# Fitting a minibinder to an alpha/beta fold hydrolase

Our target is an alpha/beta fold hydrolase from Bacteroidota, and our sequence may cover just one domain of it.

Here is the target: MPVLHSKIIGNGYPFLILHGFLGSGDNWKTLGSQYTEEGFEVHLIDQRNHGRSFHSDEFNYDLLSEDLIAYMVQHGLPEAMVMGHSMGGKTAMQFACSHPERTKKLIVADIAPKYYPAHHQQIIEGLQSLDFDQIGSRGEADNQLSKKIKDFGTRQFLLKNLYWVDKAHMGFRFNLPVLAQKMGEIGENISSNALFRGPTLFIRGDRSEYVSLQDISEIERHFPSAILETVDAAGHWLHAENPEQFFDKTLAFIKS

And here is the starting binder, 64 residues long: MTKYKLKGMKSKKEEAFYDTFYLVYFLIEDENGNRKTLTEMYDEDDADFETILKLGLEVIKNYR

Predicted complex (target, then binder):
């Protein structure tokens, strides 16, 4: 079983952080460093087909959860704090429900235990539109991408995944063909009978449509010890849009 | 293959979505005097002047 790539920072109790769709552990570097100052060993994990982790044609939340098991075994971690954002939050939910003994506390950022219709199509089409034969710099990649994706922050998030395949050609680190093909798996729900009784935080952006009041009953059914927090002036990218509140609220939960 | 020389460089610290990084703008010029700007991004941890210059000159050398 291939083992996920990670960057491990700090020393102390293990704290695993799982990025969202088309992200990587690098997305969490700044916040991760803050958690290390509070006495945690932070693992900034790249999920399969993302960042520097292995590529596979197989992609679903059961597999993403099993990758985390294999990761913990390889690193000698019997238990950890686990946090995930969006896709990573679904992985974290699936993992905690399947392996409650390995999950000290669960933090789920801006995703609920429900089905989400595919909504990444326009981003995927934008990424697929890049003509790498005509791209000789990050700026040239951004110029092409801006024709399809207008939001600067979204483009910089995506283009963080660029790397030099060879001296003359850039490409993406993530496995775009597989992620495009398996995009429907991102929206899948956890099992209807999934249950985790341990301490759990669901944290949402106040402007985000991902988690609503209608989701509370399903959250409580799967996670009876869950509490819900809201981050002011933030959408789906809450940890980036209001990192101070996100950090403060997650840390208060972790220490509670 | 057109050869380019570095004529200027400036950087801008940016914070977007998930990270703090530096956008670095390389002004380059070909043998005919035509100029363009190449944009690269560097992590904050790798954003010392010497490292950025070395990496940027390699990109410019290989620029198509």
């Amino acid at each position: 079983m291939p083992v996920l790539h990670s960057k491990i920072i700090g020393n102390g109790y293990p704290f695993l952080i799982l990025h969202g769709f088309l992200g990587s552990g690098d997305n969490w570097k700044t916040l991760g460093s803050q958690y290390t100052e509070e006495g945690f060993e932070v693992h900034l994990i790249d999920q399969r087909n993302h960042g520097r982790s292995f590529h596979s044609d197989e992609f679903n939340y059961d597999l993403l959860s099993e990758d985390l098991i294999a990761y913990m075994v390889q690193h000698g971690l019997p238990e950890a704090m686990v946090m995930g954002h969006s896709m990573g939050g679904k992985t974290a939910m699936q993992f905690a429900c399947s392996h409650p003994e390995r999950t000290k506390k669960l933090i789920v950022a801006d995703i609920a235990p429900k089905y989400y219709p595919a909504h990444h199509q326009q981003i995927i089409e934008g990424l697929q539109s890049l003509d790498f034969d005509q791209i000789g710099s990050r700026g040239e990649a951004d110029n092409q991408l801006s024709k399809k994706i207008k939001d600067f922050g979204t483009r910089q998030f995506l283009l963080k995944n660029l790397y030099w395949v060879d001296k003359a050609h850039m490409g993406f680190r993530f496995n775009l063909p597989v992620l495009a093909q398996k995009m429907g798996e991102i929206g899948e729900n956890i099992s209807s009978n999934a249950l985790f009784r341990g301490p759990t935080l669901f944290i949402r952006g106040d402007r985000s449509e991902y988690v609503s009041l209608q989701d509370i009953s399903e959250i409580e059914r799967h996670f009876p010890s869950a509490i819900l927090e809201t981050v002011d002036a933030a959408g789906h990218w809450l940890h980036a849009e209001n990192p101070e509140q996100f950090f403060d609220k997650t840390l208060a939960f972790i220490k509670s | 293959m057109t050869k380019y020389k570095l004529k200027g460089m400036k950087s801008k610290k940016e914070e977007a979505f998930y990270d703090t990084f530096y956008l670095v703008y390389f002004l380059i010029e070909d043998e005919n005097g035509n100029r363009k700007t190449l944009t690269e991004m560097y992590d904050e941890d790798d954003a010392d002047f010497e490292t950025i210059l070395k990496l940027g000159l390699e990109v410019i050398k290989n620029y198509r």

The site on the target includes a helical stretch from Asp26 to Gln34, a loop and helix from Phe132 to Asp142, another helix from Phe152 to Lys160, and patches around Trp164 and Trp237. Every structure and binding effect we discuss is a computed estimate, and only experiments could confirm it.

Each candidate is made from the best design so far, the incumbent, and is compared with it. Mutations are always in the binder.

## The third strand and the target's Arg138

We begin with K7L and T39Q, which together are predicted to strengthen binding. Binder position 7, in the first strand, makes no lasting target contact as either residue. Thr39, in the third strand, lies against the target's Gly139 and forms backbone hydrogen bonds with Arg138 and Gly139. Glutamine keeps all this and adds a hydrogen bond to Arg138, plausibly thanks to its longer reach.

Elsewhere, binder Asp43 and Asp45 gain salt bridges to the target's Lys29 and Lys7 respectively, while binder Arg64 stops resting against Ala168. We cannot divide the credit between the mutations, and both enter the incumbent.

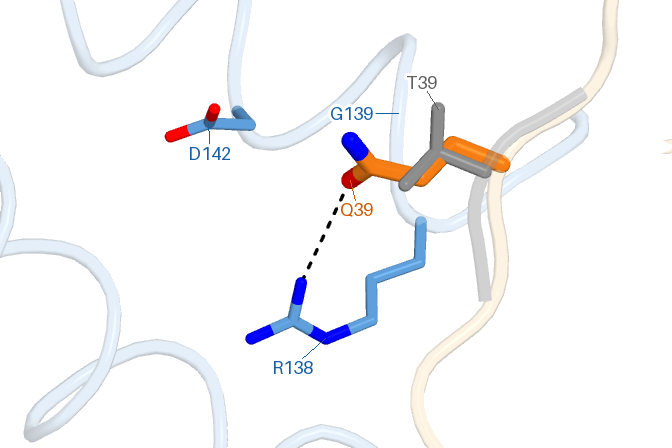
T39Q beside the target's Arg138, Gly139 and Asp142, with the old side chain gray, the new one orange and target residues blue. Only one of the repeated predictions is pictured each time, with dashes for its possible hydrogen bonds; the text counts only contacts that most of the models share.

## The loop after the first strand, and its neighbors

Next come Y18A and F21L, and the pair is predicted to be deleterious. In the incumbent, the loop residue Tyr18 nestles against the target's Thr30, Leu31, Ala240 and Pro243, with a hydrogen bond to Gln34 and a backbone hydrogen bond to Thr30. Phe21, in the second strand, leans on the target's Gln156. The candidate has no reliable placement on the target. Removing aromatic surface is a likely cause, though either mutation could be responsible, and we keep both rings.

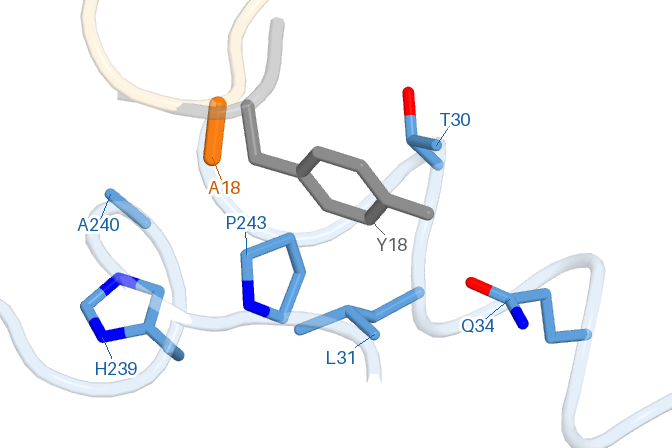
Y18A among the target's Thr30, Leu31, Gln34, Ala240 and Pro243.

With D19E, the modelled interface improves. Asp19, in the binder's second strand, forms a salt bridge with the target's Lys160. Glutamate changes partners: it lies against Asn27, Lys29 and Thr30, and hydrogen-bonds to the backbone of Lys29 and Thr30 and to the Thr30 side chain. Binder Glu14, Phe21 and Leu23 also gain contact with the target's Phe152.

The charge is unchanged, so the extra methylene probably matters by bringing the carboxylate within reach of backbone NH groups. Glu19 joins the incumbent.

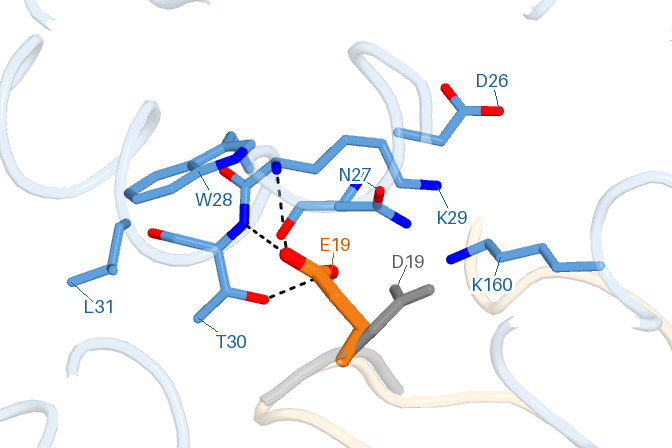
D19E with the target's Asn27, Lys29, Thr30 and Lys160.

The candidate carrying F17Y and M41E is expected to reduce affinity sharply. Binder Phe17 reaches from its loop to the target's Gly153, Thr154, Phe157 and Trp237, while Met41, in the third strand, touches Gln156. After the mutations, no convincing complex emerges. A hydroxyl may be hard to bury among those aromatic rings, or a carboxylate may be a poor substitute for methionine. We cannot tell which, and neither is retained.

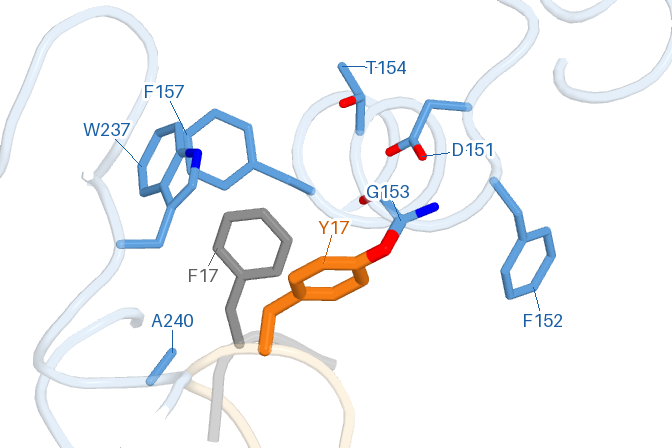
F17Y near the target's Gly153, Thr154, Phe157 and Trp237.

Now take L27F in the second strand with I52V in the helix: this combination is predicted to be beneficial. Neither position has a persistent target contact, before or after. Binder Phe17 gains contact with the target's Ala240, and Leu23 loses its hold on Phe152. These shifts do not clearly explain the result, though the binder's own packing may have adjusted. Both mutations are carried forward.

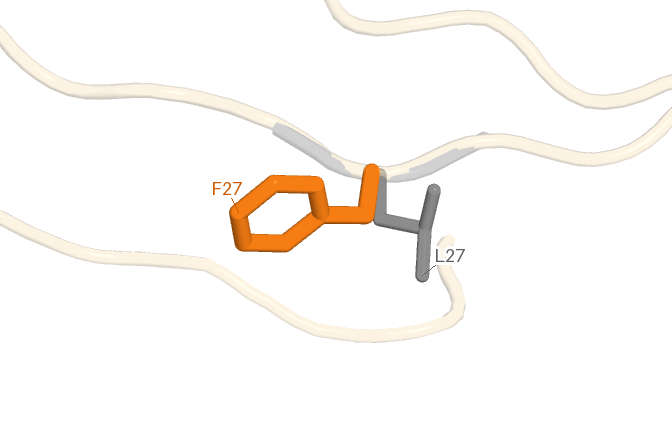
L27F, with no target residue close enough to be drawn.

F17S is predicted to weaken binding severely. Phe17 at this point touches the target's Gly153, Thr154, Phe157, Trp237 and Ala240, and with serine the binder cannot be placed with confidence. Because this mutation comes alone, we can infer that the ring is an important hydrophobic anchor, which a small polar side chain cannot replace. Phe17 stays.

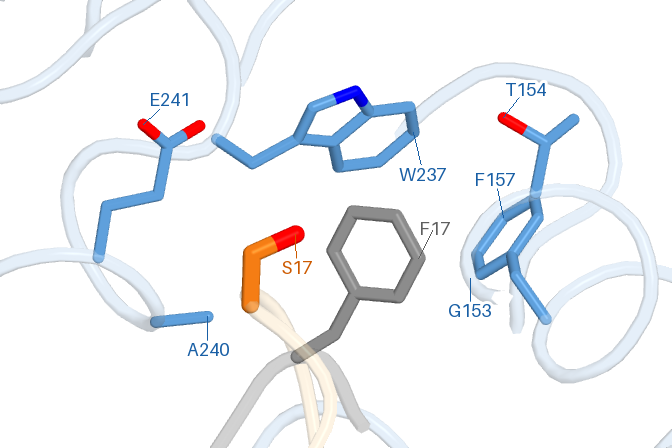
F17S facing the target's Gly153, Thr154, Phe157, Trp237 and Ala240.

When we combine E19R and M41D, the modelled interface deteriorates badly. Glu19 has been hydrogen-bonding to the target's Lys29 and Thr30, and Met41 now rests against Arg138 and Lys160. The candidate has no dependable binding position. Arginine cannot accept hydrogen bonds as a carboxylate does, and it brings positive charge toward target lysines. Aspartate, for its part, lacks methionine's long nonpolar surface. Either could do the damage, and the incumbent stands.

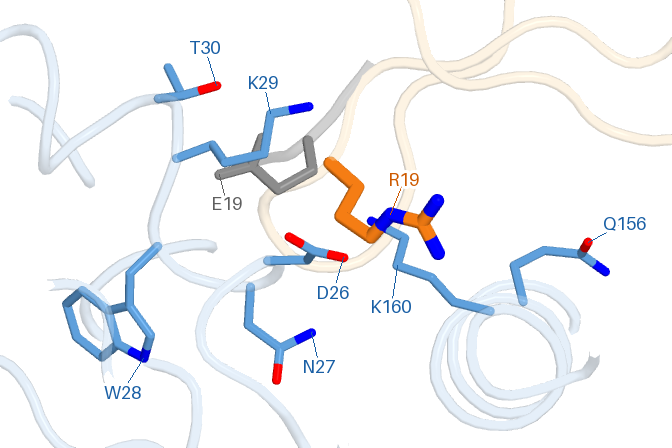
E19R, laid onto the earlier design's pose, near the target's Asn27, Lys29, Thr30 and Lys160.

## Around the target's Phe152 and Ser137

E14N together with L23I is predicted to be very harmful. Glu14, in the first strand, lies against the target's Phe152, which asparagine only grazes. Leu23, in the second strand, brushes Arg138, Phe152 and Gln156, and isoleucine brushes only the latter two. Contact thins at both positions, so we cannot blame one alone. The candidate is set aside.

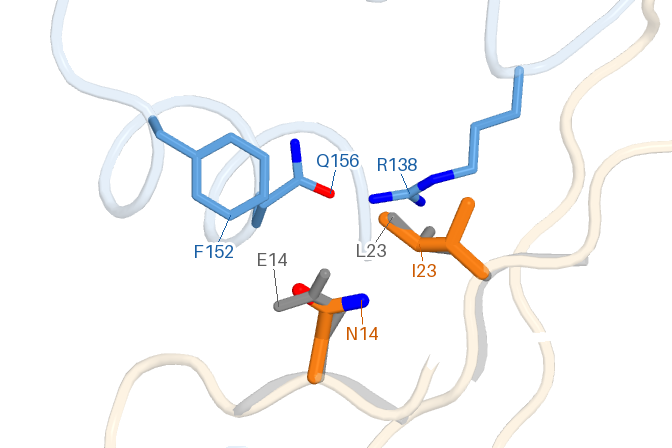
L23I and E14N with the target's Arg138, Phe152 and Gln156.

On its own, E14R is expected to reduce affinity. Arginine still lies against the target's Phe152, just as glutamate does, so the contacts do not explain the loss. The reversed charge may matter, but we see no specific partner to account for that. We keep Glu14.

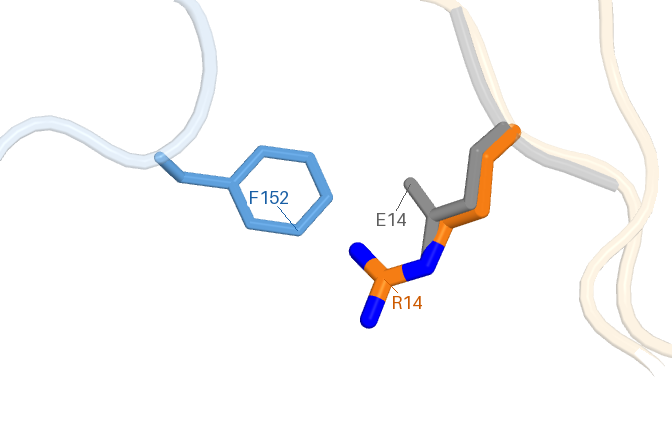
E14R beside the target's Phe152.

For E14Q with L38F, the prediction is strongly deleterious. In the incumbent, Glu14 meets the target's Phe152, and Leu38, in the third strand, meets Ser137. The candidate yields no trustworthy arrangement of the two proteins. Glutamine keeps the length of glutamate without its charge, while phenylalanine adds rigid bulk. This pairing cannot separate those effects, and we adopt neither.

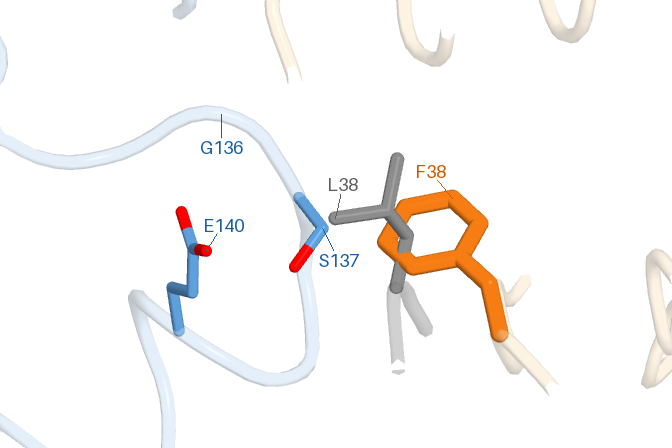
L38F near the target's Gly136, Ser137 and Glu140.

E14D is predicted to weaken binding greatly. Aspartate keeps the negative charge, but the contact with the target's Phe152 disappears and no stable one replaces it. Charge alone is evidently not enough, and reach seems to count too. Since the long arginine also falls short, glutamate may offer the best combination of the two. It remains in place.

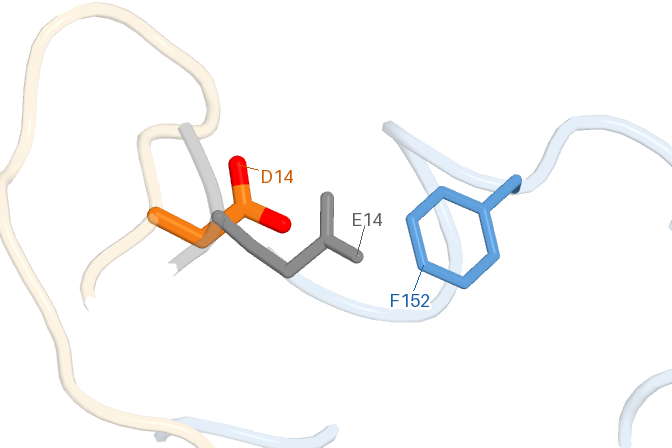
E14D beside the target's Phe152.

Moving along the third strand to E40T, we find a mutation predicted to be highly deleterious. Glu40 hydrogen-bonds to the backbone of the target's Arg138, and with threonine the position of the whole binder becomes uncertain. Threonine generally suits strands, but here it is probably too short to make the same bond. The incumbent is unchanged.

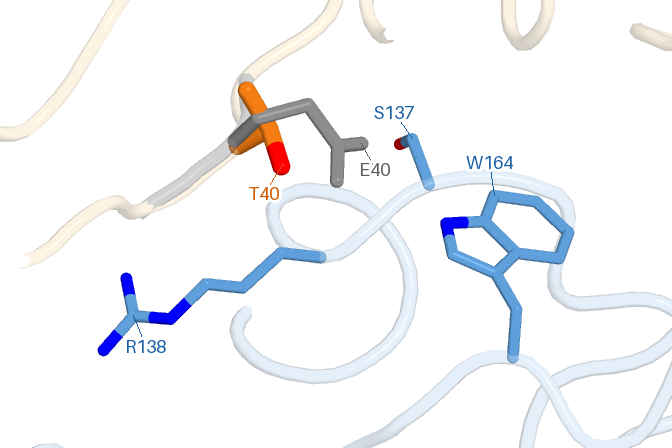
E40T among the target's Ser137, Arg138 and Trp164.

With L23E, the modelled interface deteriorates drastically. Leu23 makes only glancing contact with the target's Arg138, Phe152 and Gln156, yet the glutamate candidate finds no credible fit. Such light contacts hardly explain so large a loss. Perhaps a charge is costly in this partly covered spot, even with an arginine nearby. We stay with leucine.

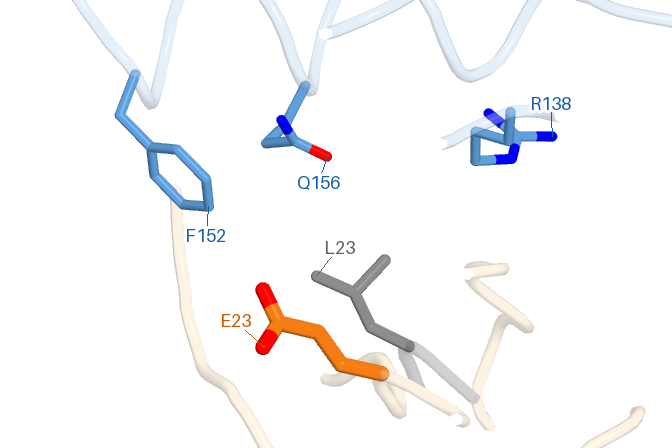
L23E near the target's Arg138, Phe152 and Gln156.

A16V is expected to enhance affinity. Ala16, in the first strand, only skims the target's Gly153 and Gln156, whereas valine sits firmly against both. Glycine has no side chain, so it leaves room on the helix surface that valine's extra methyl groups plausibly fill. Valine is also comfortable in a strand. Although binder Phe17 loses contact with Thr154, this candidate becomes the incumbent.

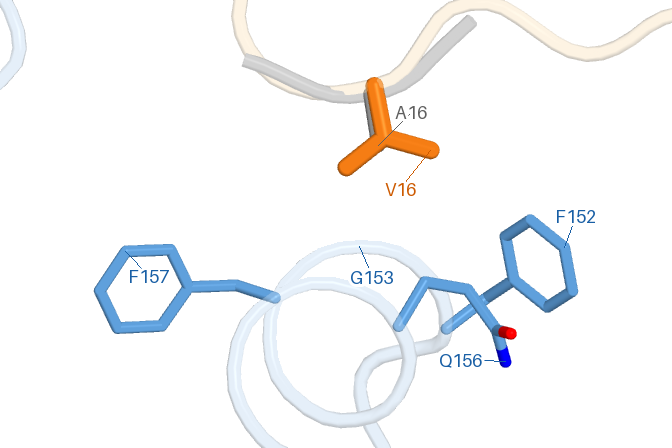
A16V against the target's Phe152, Gly153, Gln156 and Phe157.

## The binder's helix and sheet

In the binder's helix, N62S is predicted to be harmful. Asparagine and serine both touch the target's Lys167, so the visible difference lies further along. Binder Arg64 loses its hydrogen bond to the backbone of Phe132, as well as its contact with Ala168, which the incumbent has regained. Asn62 may help position the binder's tail, and we retain it.

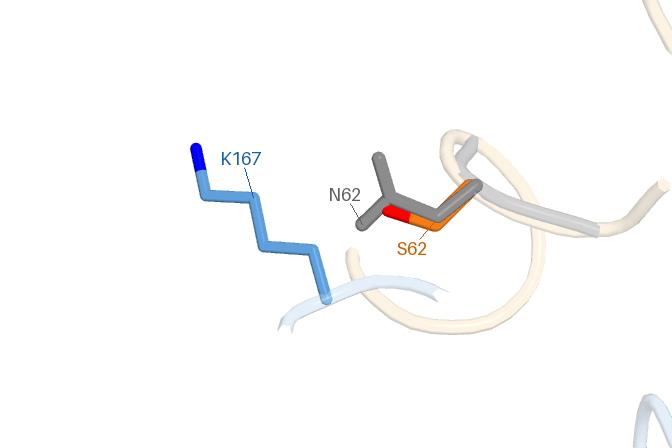
N62S beside the target's Lys167.

L38F, this time alone, is expected to reduce affinity substantially. Phenylalanine still meets the target's Ser137, but binder Arg64 again loses its Phe132 hydrogen bond and its Ala168 contact. The bulkier ring may disturb the tail. This mutation could therefore account for the earlier result with E14Q, leaving the effect of that glutamine unknown. Leu38 stays.

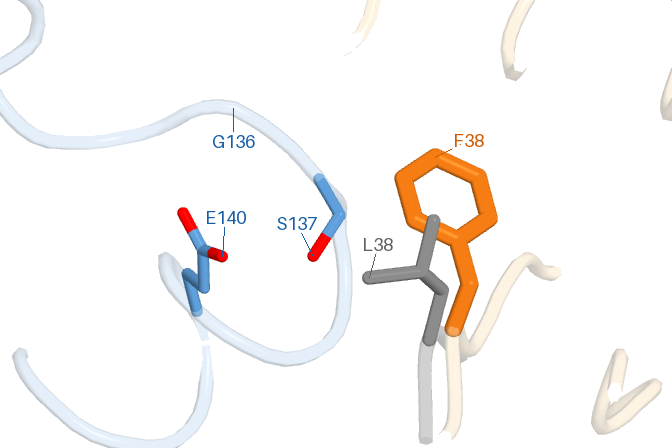
L38F alongside the target's Gly136, Ser137 and Glu140.

Back in the second strand, E19F is predicted to weaken binding markedly. Glutamate's contacts with the target's Asn27, Lys29 and Thr30 vanish, hydrogen bonds included, and the ring rests against Lys160 instead. Binder Tyr18 loses its backbone hydrogen bond to Thr30, and Val16 trades Gln156 for Phe152.

Taken with aspartate and arginine, this suggests that position 19 needs a hydrogen-bond acceptor with sufficient reach. We keep the glutamate.

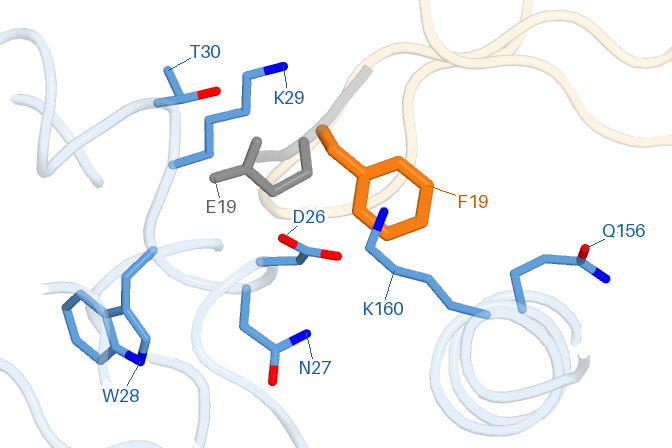
E19F with the target's Asn27, Lys29, Thr30 and Lys160.

Pairing E14L with K36L is predicted to be severely harmful. Leucine at position 14 maintains contact with the target's Phe152, and position 36, in the third strand, has no consistent target contact either way. The contacts leave the result unexplained. Each mutation replaces a charge with a nonpolar group, and we cannot say which matters. The incumbent holds.

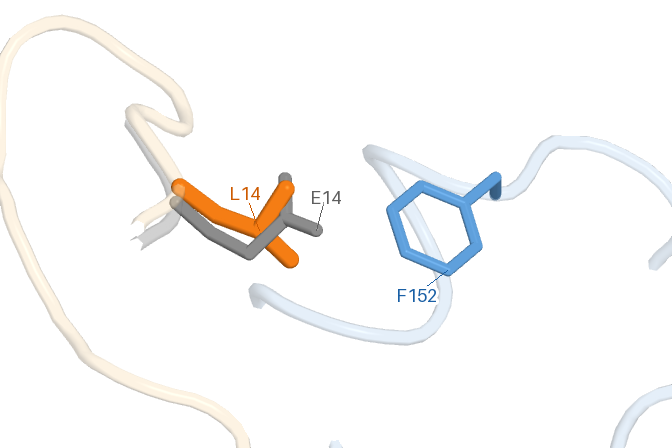
E14L beside the target's Phe152.

## What this target asks of a binder

The best design overall is the A16V candidate, which carries K7L, A16V, D19E, L27F, T39Q and I52V. Its interface is modelled with confidence, and it is predicted to bind far better than the starting design.

Here is its sequence: MTKYKLLGMKSKKEEVFYETFYLVYFFIEDENGNRKTLQEMYDEDDADFETVLKLGLEVIKNYR

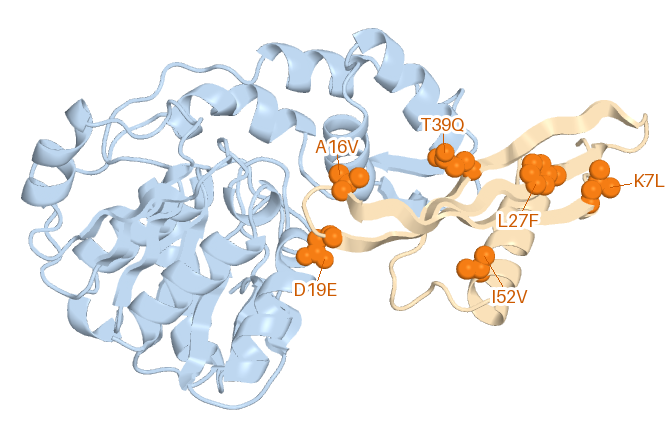
The whole final complex, with the target pale blue, the binder pale orange and side chains that differ from the start as orange spheres.

The predictions favor a central run of binder residues with distinct jobs. Val16 supplies a compact nonpolar group against the target's Gly153 and Gln156. Phe17 provides a hydrophobic ring against Phe157, Trp237 and Ala240. Glu19 offers a long acceptor to Lys29 and Thr30. Tyr18 and Phe21 add aromatic surface, though we have tested them only together.

Along the third strand, the models favor backbone pairing with the target's Arg138 and Gly139, supported by long polar side chains at binder positions 39 and 40. Leucine is preferred at 38, and methionine is the cautious choice at 41, where acids appear only in double mutants. At the binder's far end, Val59 meets the target's Trp164, Tyr63 bonds to Glu140, and Asn62 seems to help Arg64 hold the Phe132 loop.

Finally, the predictions favor keeping glutamate at 14 and leucine at 23, despite their modest contacts. They argue against a small polar residue at 17, a ring at 19 or 38, a negative charge at 23, and shortening any of the glutamates at 14, 19 and 40.